# Reading a minibinder interface, mutation by mutation

Target, a DUF1416 domain-containing protein from an Actinomycetes bacterium (possibly one domain of it): MCGANPERTQTGDYAITGTVAVDGVRRPGAYVRLLDKDGEFVAESPTSREGSFAFFAAPGDWTVRLILPTGSIDRRTVLTEKGGASVEFAV

Starting minibinder, 68 residues: RIEEVWEALRSAAEAIFPDDSEFRLRRDGNRVTLIYRSPRDGSWNTLAVNEKYADRSLVDAQLAALAQ

Modelled complex:
């Protein structure tokens, strides 16, 4: 279960969370990459067994990239000081 | 600092995996990669973090999500 820890830091870090489903089925082990506003690599992690992922970052503009053998899919998201962001992939 | 990211990843991996045959750490420039054997299906997975963006708390949060 991704993102269940309530202990966020006081440094202003917030969660970008989401799920990956392929043909209606949650996909574990899919790689998701976090990129900054300039497209620079920030982090990369596989989805959980429930097909979920989480990244923690400061407020700003971010891109989440789903990497599949068939190609990649980008989703832009914005973290604000009001809370985290949710990004869903249904392919 | 890259040393702090490296130590955070190593420390977290040692807490999660039974021994060092289940994980490896690599550094490629400004990127630190944890290569680990998934306890769910035995496949090899990676978790990578850019030192520019990775402070101790961010690394800890990413690894906590992985442990689930």
């Amino acid at each position: 279960m991704c993102g269940a820890n309530p202990e966020r830091t006081q440094t202003g870090d917030y969660a970008i969370t989401g799920t990956v489903a392929v043909d209606g089925v949650r996909r574990p082990g899919a790689y998701v990459r976090l990129l900054d506003k300039d497209g620079e690599f920030v982090a990369e992690s596989p989805t959980s067994r429930e097909g979920s992922f989480a990244f923690f970052a400061a407020p700003g503009d971010w891109t989440v990239r789903l990497i599949l053998p068939t190609g990649s899919i980008d989703r832009r998201t914005v973290l604000t000081e009001k809370g985290g962001a949710s990004v869903e992939f249904a392919v | 600092r890259i040393e702090e990211v490296w130590e955070a990843l190593r420390s977290a991996a040692e807490a999660i995996f039974p021994d060092d045959s289940e994980f490896r750490l690599r550094r490629d420039g400004n990127r630190v990669t944890l290569i680990y054997r998934s306890p769910r299906d035995g496949s090899w997975n990676t978790l990578a973090v850019n030192e520019k963006y990775a402070d101790r708390s961010l690394v800890d949060a990413q690894l906590a999500a992985l442990a689930q």

The site centres on a target strand whose V42 and E44 form backbone hydrogen bonds with N50 and A48 in the binder's third strand. Around it, the target offers aromatic surfaces at Y31, F41, F56 and W62, negative charges at D13, D36 and E40, and a positive charge at R49.

All structures and binding effects here are computed predictions, with no experimental measurement behind them. Each step mutates the baseline, the best design so far, and is compared with it.

## Step 1: R31E, Y36K, R40Y, A65K

Problem: What follows from R31E and Y36K in strand 2, R40Y in a loop and A65K in helix 2?

Solution: A large predicted loss. The variant cannot be placed reliably on the target. In the baseline, binder R31 rests on target F41 and binder R40 on target R49, but no single mutation can be blamed.

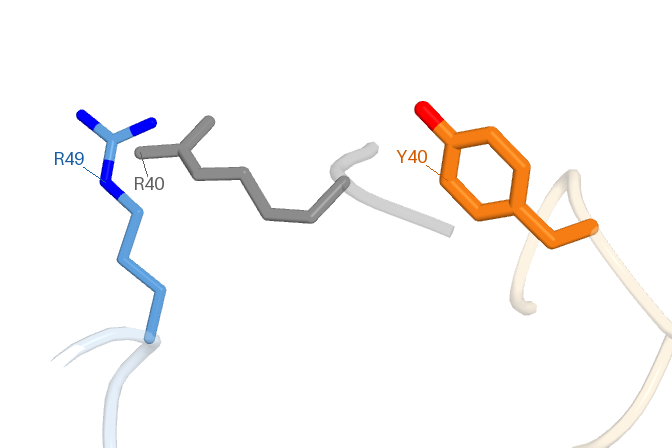
R40Y overlaid on the baseline pose near target R49, with the old side chain gray, the new orange and the target blue. In every panel, a dashed line is a polar contact in that particular model; the discussion ignores those that don't recur across predictions.

## Step 2: L47Y, A48H, K52N, S57Q

Problem: How do L47Y and A48H in strand 3 fare with K52N in a loop and S57Q in helix 2?

Solution: Predicted affinity falls sharply, and no dependable complex emerges. Neutral asparagine cannot keep binder K52's salt bridge to target E40, and the new rings may crowd the paired strands.

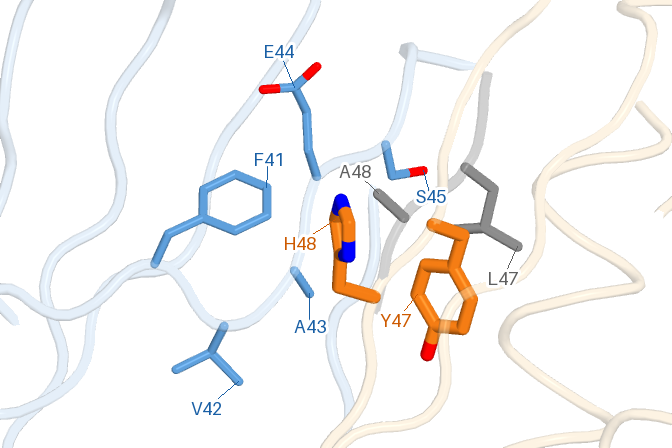
A48H and L47Y beside target residues F41 through S45.

## Step 3: R40P, N45T, Y53D

Problem: What do the loop mutations R40P and Y53D do alongside N45T in strand 3?

Solution: They are predicted to weaken binding greatly, leaving the binding mode uncertain. Binder Y53 hydrogen-bonds to target D36 and lies against V42 and W62. Aspartate would remove that ring and bring like charges together, one plausible cause.

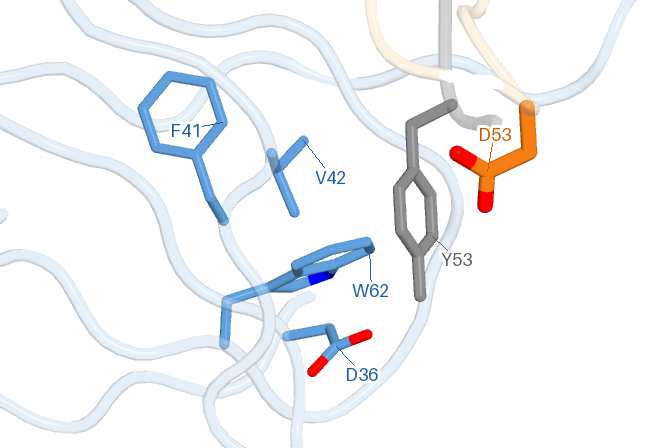
Y53D overlaid on the baseline pose, with target D36, F41, V42 and W62.

## Step 4: V49K, D55H, A65Y

Problem: Suppose we combine V49K in strand 3, D55H in a loop and A65Y in helix 2?

Solution: We expect a much weaker binder, with no trustworthy placement. D55H removes a negative charge near target D13, but any benefit may be outweighed by lysine beside the paired strands or tyrosine's bulk.

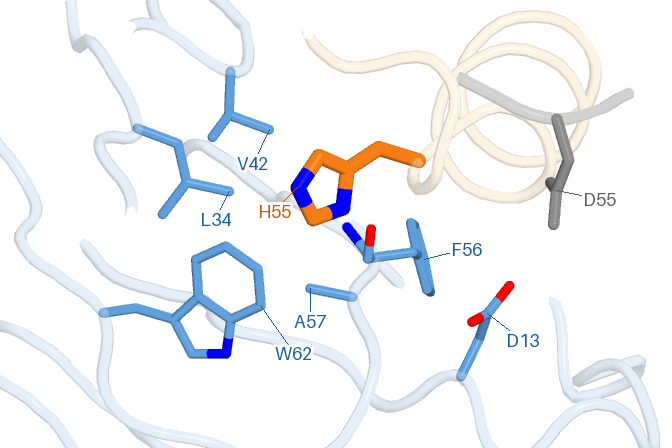
D55H overlaid on the baseline pose, with target residues including D13 and F56.

## Step 5: N30H, R31F, T46F, A48N

Problem: What about N30H in a loop, R31F in strand 2, and T46F and A48N in strand 3?

Solution: The set is predicted to impair binding severely. Binder T46 and A48 make backbone-mediated hydrogen bonds with target Y31 and E44. Larger side chains might disturb these, though the variant gives no reliable structure to check.

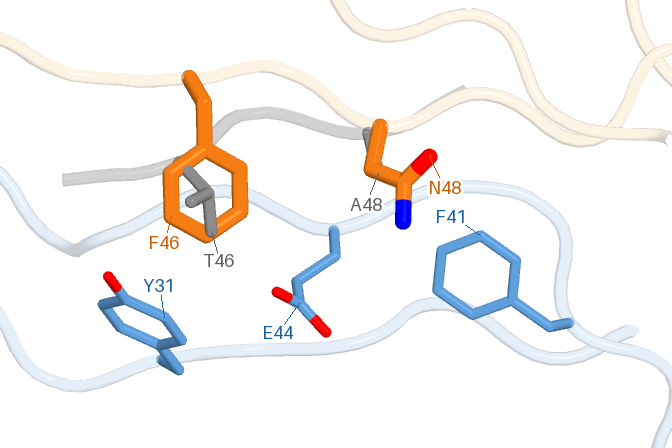
T46F and A48N with target Y31, F41 and E44.

## Step 6: A48F

Problem: What does A48F in strand 3 do alone?

Solution: Predicted affinity falls steeply, and the binder finds no convincing position. Its A48 sits against target F41 while pairing with E44, so a phenyl ring probably lacks room. The starting design remains the baseline.

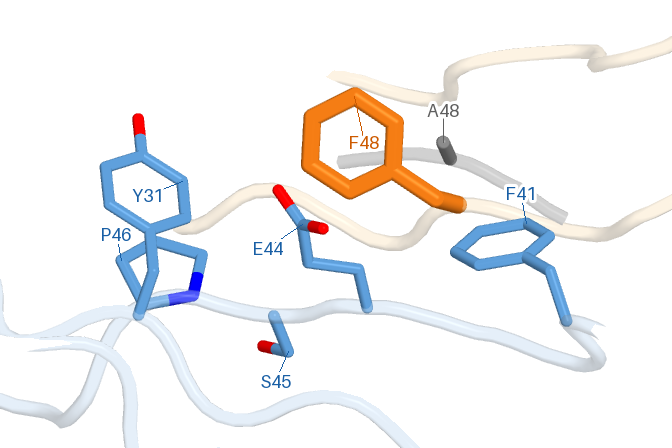
A48F among target Y31, F41, E44, S45 and P46.

## Step 7: N45Y, A48T, D55T, A61K

Problem: How do N45Y and A48T in strand 3 combine with D55T in a loop and A61K in helix 2?

Solution: They give a large predicted gain, and all four enter the baseline. D55T removes a negative charge near target D13, while binder K61 forms a salt bridge to that aspartate and still contacts target F56. Binder A65 now meets F56 too.

Binder T48 preserves alanine's contacts, and binder Y45 stays against target P46 but gives up asparagine's contact and hydrogen bond with target Y31. Better charge matching is a reasonable inference, although no mutation is isolated.

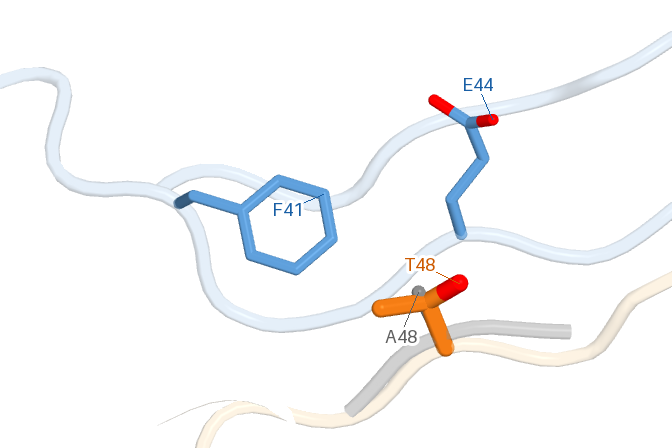
A48T with target F41 and E44.

## Step 8: N50Y

Problem: What happens with N50Y in strand 3?

Solution: A large predicted loss, with no credible complex. Besides pairing with target V42, binder N50 hydrogen-bonds to the backbone of target F41. Tyrosine probably cannot reproduce the compact amide's geometry.

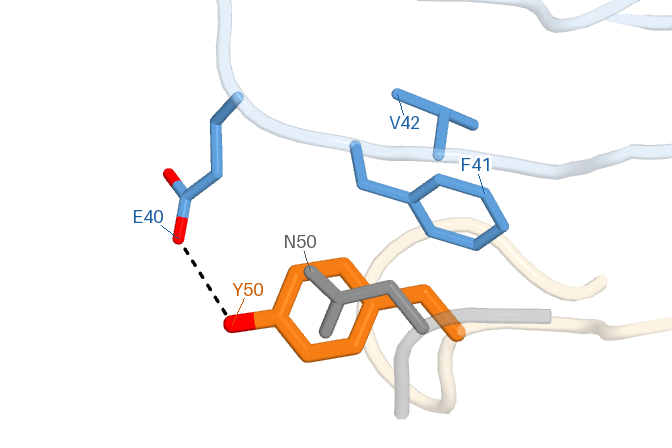
N50Y beside target E40, F41 and V42.

## Step 9: R40Y

Problem: How does the loop mutation R40Y behave by itself?

Solution: It is predicted to strengthen binding and is kept. Tyrosine maintains contact with target R49 without arginine's positive charge, likely relieving repulsion. The same mutation appears in step 1, so a losing combination can conceal a useful change.

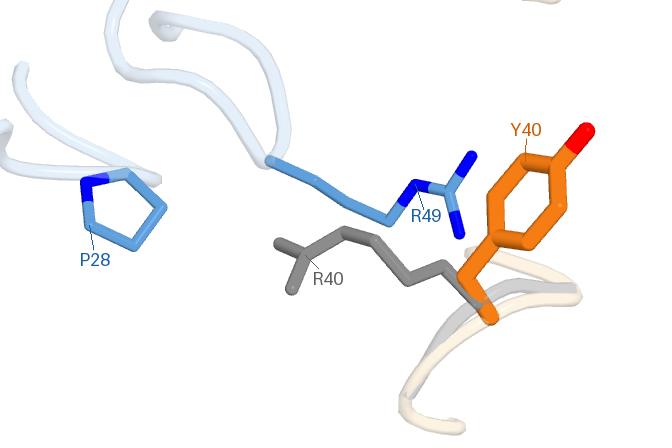
R40Y with target P28 and R49.

## Step 10: L47D

Problem: What is the effect of L47D in strand 3?

Solution: Predicted affinity falls greatly. Aspartate adds a hydrogen bond to target S45, which leucine simply leans on, but binder Q62 loses its bond to the backbone of target A54. The new bond may not repay the cost of stripping water from a charge.

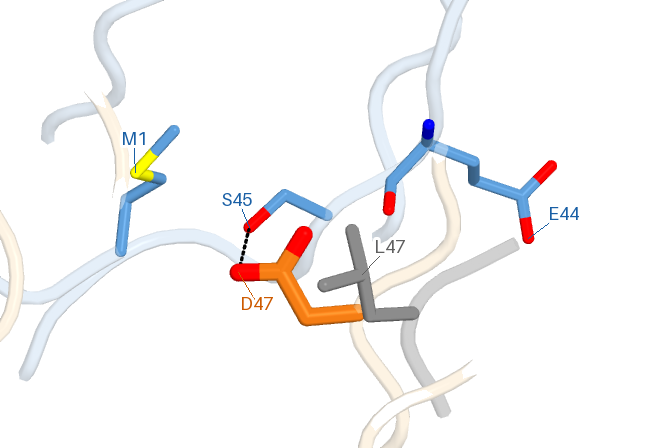
L47D near target M1, E44 and S45.

## Step 11: E7R, D28E, T48A, L66V

Problem: Where do the helix mutations E7R and L66V lead, together with the strand mutations D28E and T48A?

Solution: To a predicted loss. Binder positions 7 and 28 make no lasting target contact, 66 still grazes target S45, and 48 keeps its partners. Binder Q62 even gains contact with target F56, so the contacts leave this result unexplained.

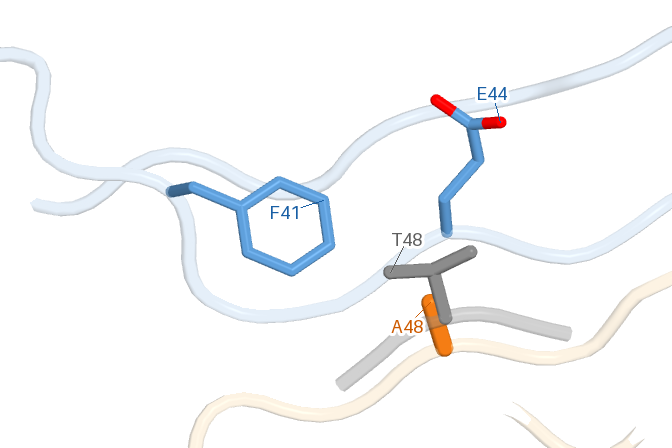
T48A with target F41 and E44.

## Step 12: L58I

Problem: Does L58I, an isomer swap in helix 2, matter?

Solution: Yes, predicted affinity rises, and I58 joins the baseline. It retains contact with target F56 and also reaches D13. Branching closer to the backbone appears to suit this surface.

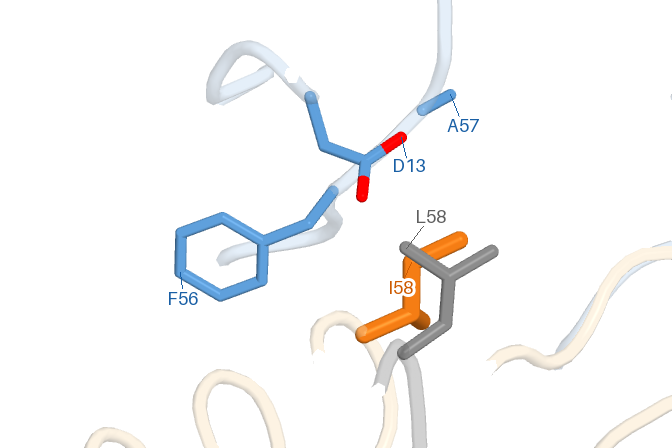
L58I with target D13, F56 and A57.

## Step 13: S21A

Problem: What does the loop mutation S21A change?

Solution: Predicted binding is essentially unchanged, and the baseline keeps serine. Neither residue holds a persistent contact with the target.

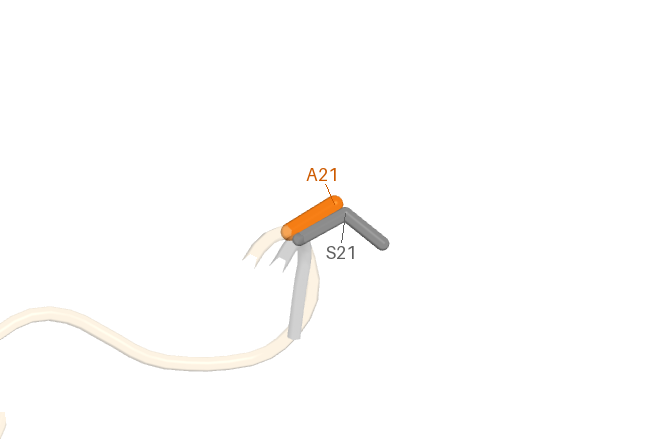
S21A, with no target residue near enough to draw.

## Step 14: Y40Q

Problem: How does the loop respond to Y40Q?

Solution: Predicted affinity stays about level, so tyrosine remains. Glutamine also lies against target R49, suggesting that step 9 owes more to removing a charge than to adding a ring.

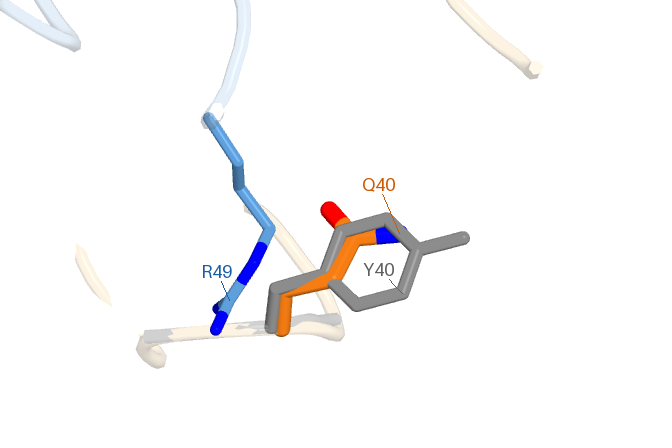
Y40Q beside target R49.

## Step 15: K61F

Problem: What comes of K61F in helix 2?

Solution: The variant is expected to be a far weaker binder. Yet phenylalanine touches target A54 and F55 as well as F56, and binder Y45 gains target G29. Losing the positive charge near target D13 may matter more, although the salt bridge is not evident in this particular baseline.

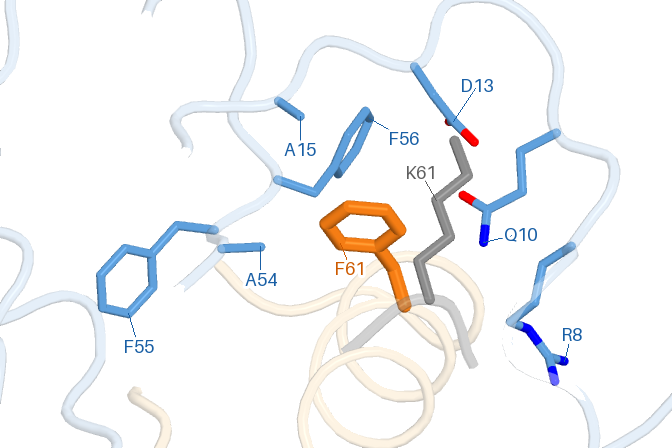
K61F with target residues including D13, A54, F55 and F56.

## Step 16: L47E, K61L, Q68H

Problem: What if L47E in strand 3 accompanies K61L in helix 2 and Q68H at the C-terminus?

Solution: Together they are predicted to impair binding heavily. Binder E47 hydrogen-bonds to target S45, binder L61 keeps target F56, and binder H68 meets target S48. An acid at 47 and an uncharged 61 echo steps 10 and 15, so either may contribute.

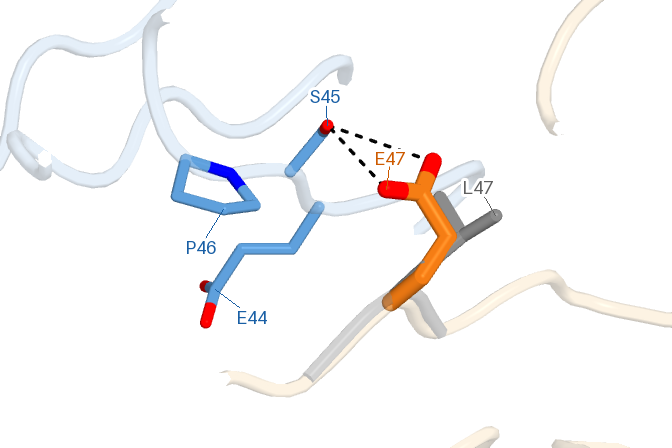
L47E with target E44, S45 and P46.

## Step 17: R27I, Y40W, A65V

Problem: How do R27I in strand 1, Y40W in a loop and A65V in helix 2 fare?

Solution: They are predicted to improve binding, and all three carry forward. Binder V65 contacts target A54 in addition to F56, binder W40 stays on target R49, and binder I27 makes no stable target contact. Valine may fill space better, but the credit cannot be divided.

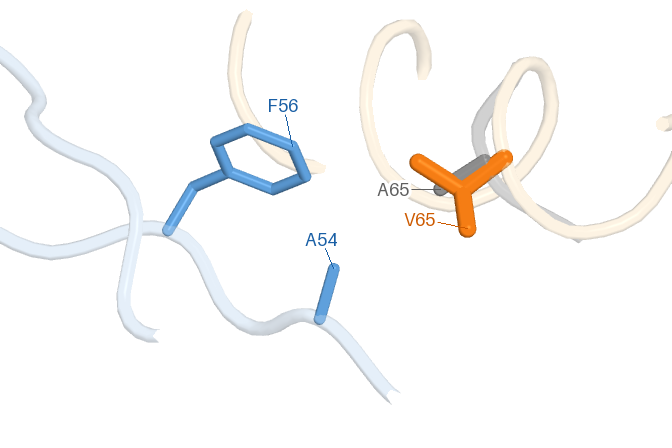
A65V with target A54 and F56.

## Step 18: W40R, T48A, Y53F, K61A

Problem: What results from the reversions W40R, T48A and K61A, plus Y53F in a loop?

Solution: A large predicted loss. Y53F removes the hydrogen bond to target D36, despite a new contact with target E40. K61A removes the salt bridge to target D13, present in this baseline. Binder positions 40 and 48 keep their partners, though arginine returns a positive charge near target R49. Several effects probably add up.

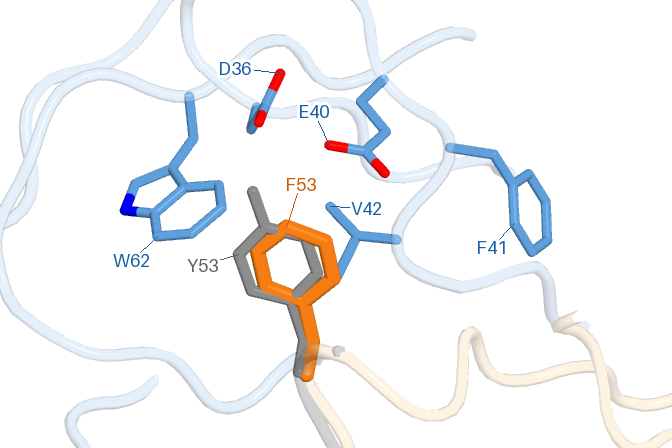
Y53F among target D36, E40, F41, V42 and W62.

## Step 19: Y36F

Problem: What does removing a hydroxyl through Y36F in strand 2 do?

Solution: It is predicted to weaken binding, so tyrosine stays. Either ring only brushes target P46, and binder Y45 gains contact with target Y31. These contacts offer no clear reason.

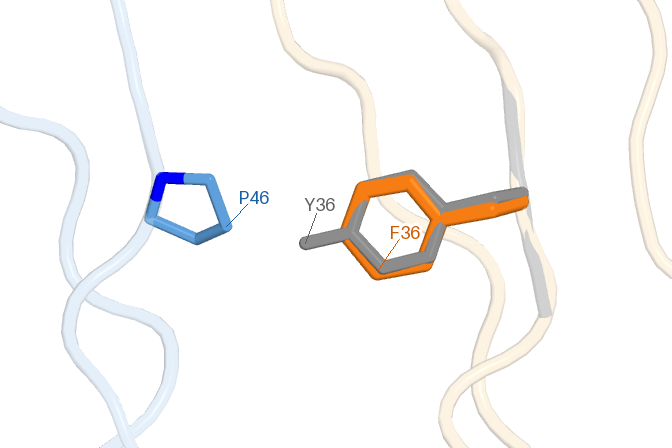
Y36F near target P46.

## What this target wants from a binder

The best design comes from step 17 and is expected to be a much stronger binder than the start. It carries R27I, R40W, N45Y, A48T, D55T, L58I, A61K and A65V, and its interface is modelled with confidence.

Final sequence: RIEEVWEALRSAAEAIFPDDSEFRLRIDGNRVTLIYRSPWDGSWYTLTVNEKYATRSIVDKQLAVLAQ

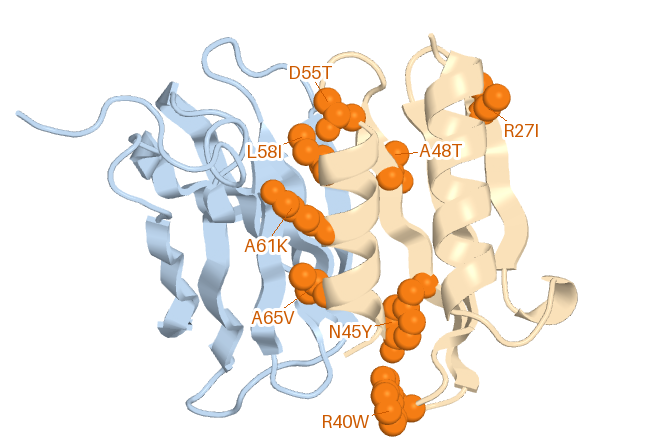
The final complex, with the target pale blue, the binder pale orange and side chains that differ from the start as orange spheres.

The predictions favor a binder strand paired with target V42 and E44, carrying a compact threonine at 48, asparagine at 50 and nonpolar leucine at 47, with tyrosine at 45 over target P46. In the following loop, the favored designs retain K52 opposite target E40, and Y53, whose hydroxyl reaches target D36 while its ring covers V42 and W62.

Along binder helix 2, the predictions favor branched nonpolar residues at 58 and 65 against target F56, and lysine at 61 near target D13, accompanied by a neutral residue at binder position 55. Opposite target R49, binder position 40 does well with uncharged tyrosine, glutamine or tryptophan.

They argue against large rings at binder positions 48 and 50, acids at 47, and giving up the binder's K61 charge or Y36 hydroxyl. Extra contacts alone do not ensure a predicted gain when the charge or shape suits the site poorly.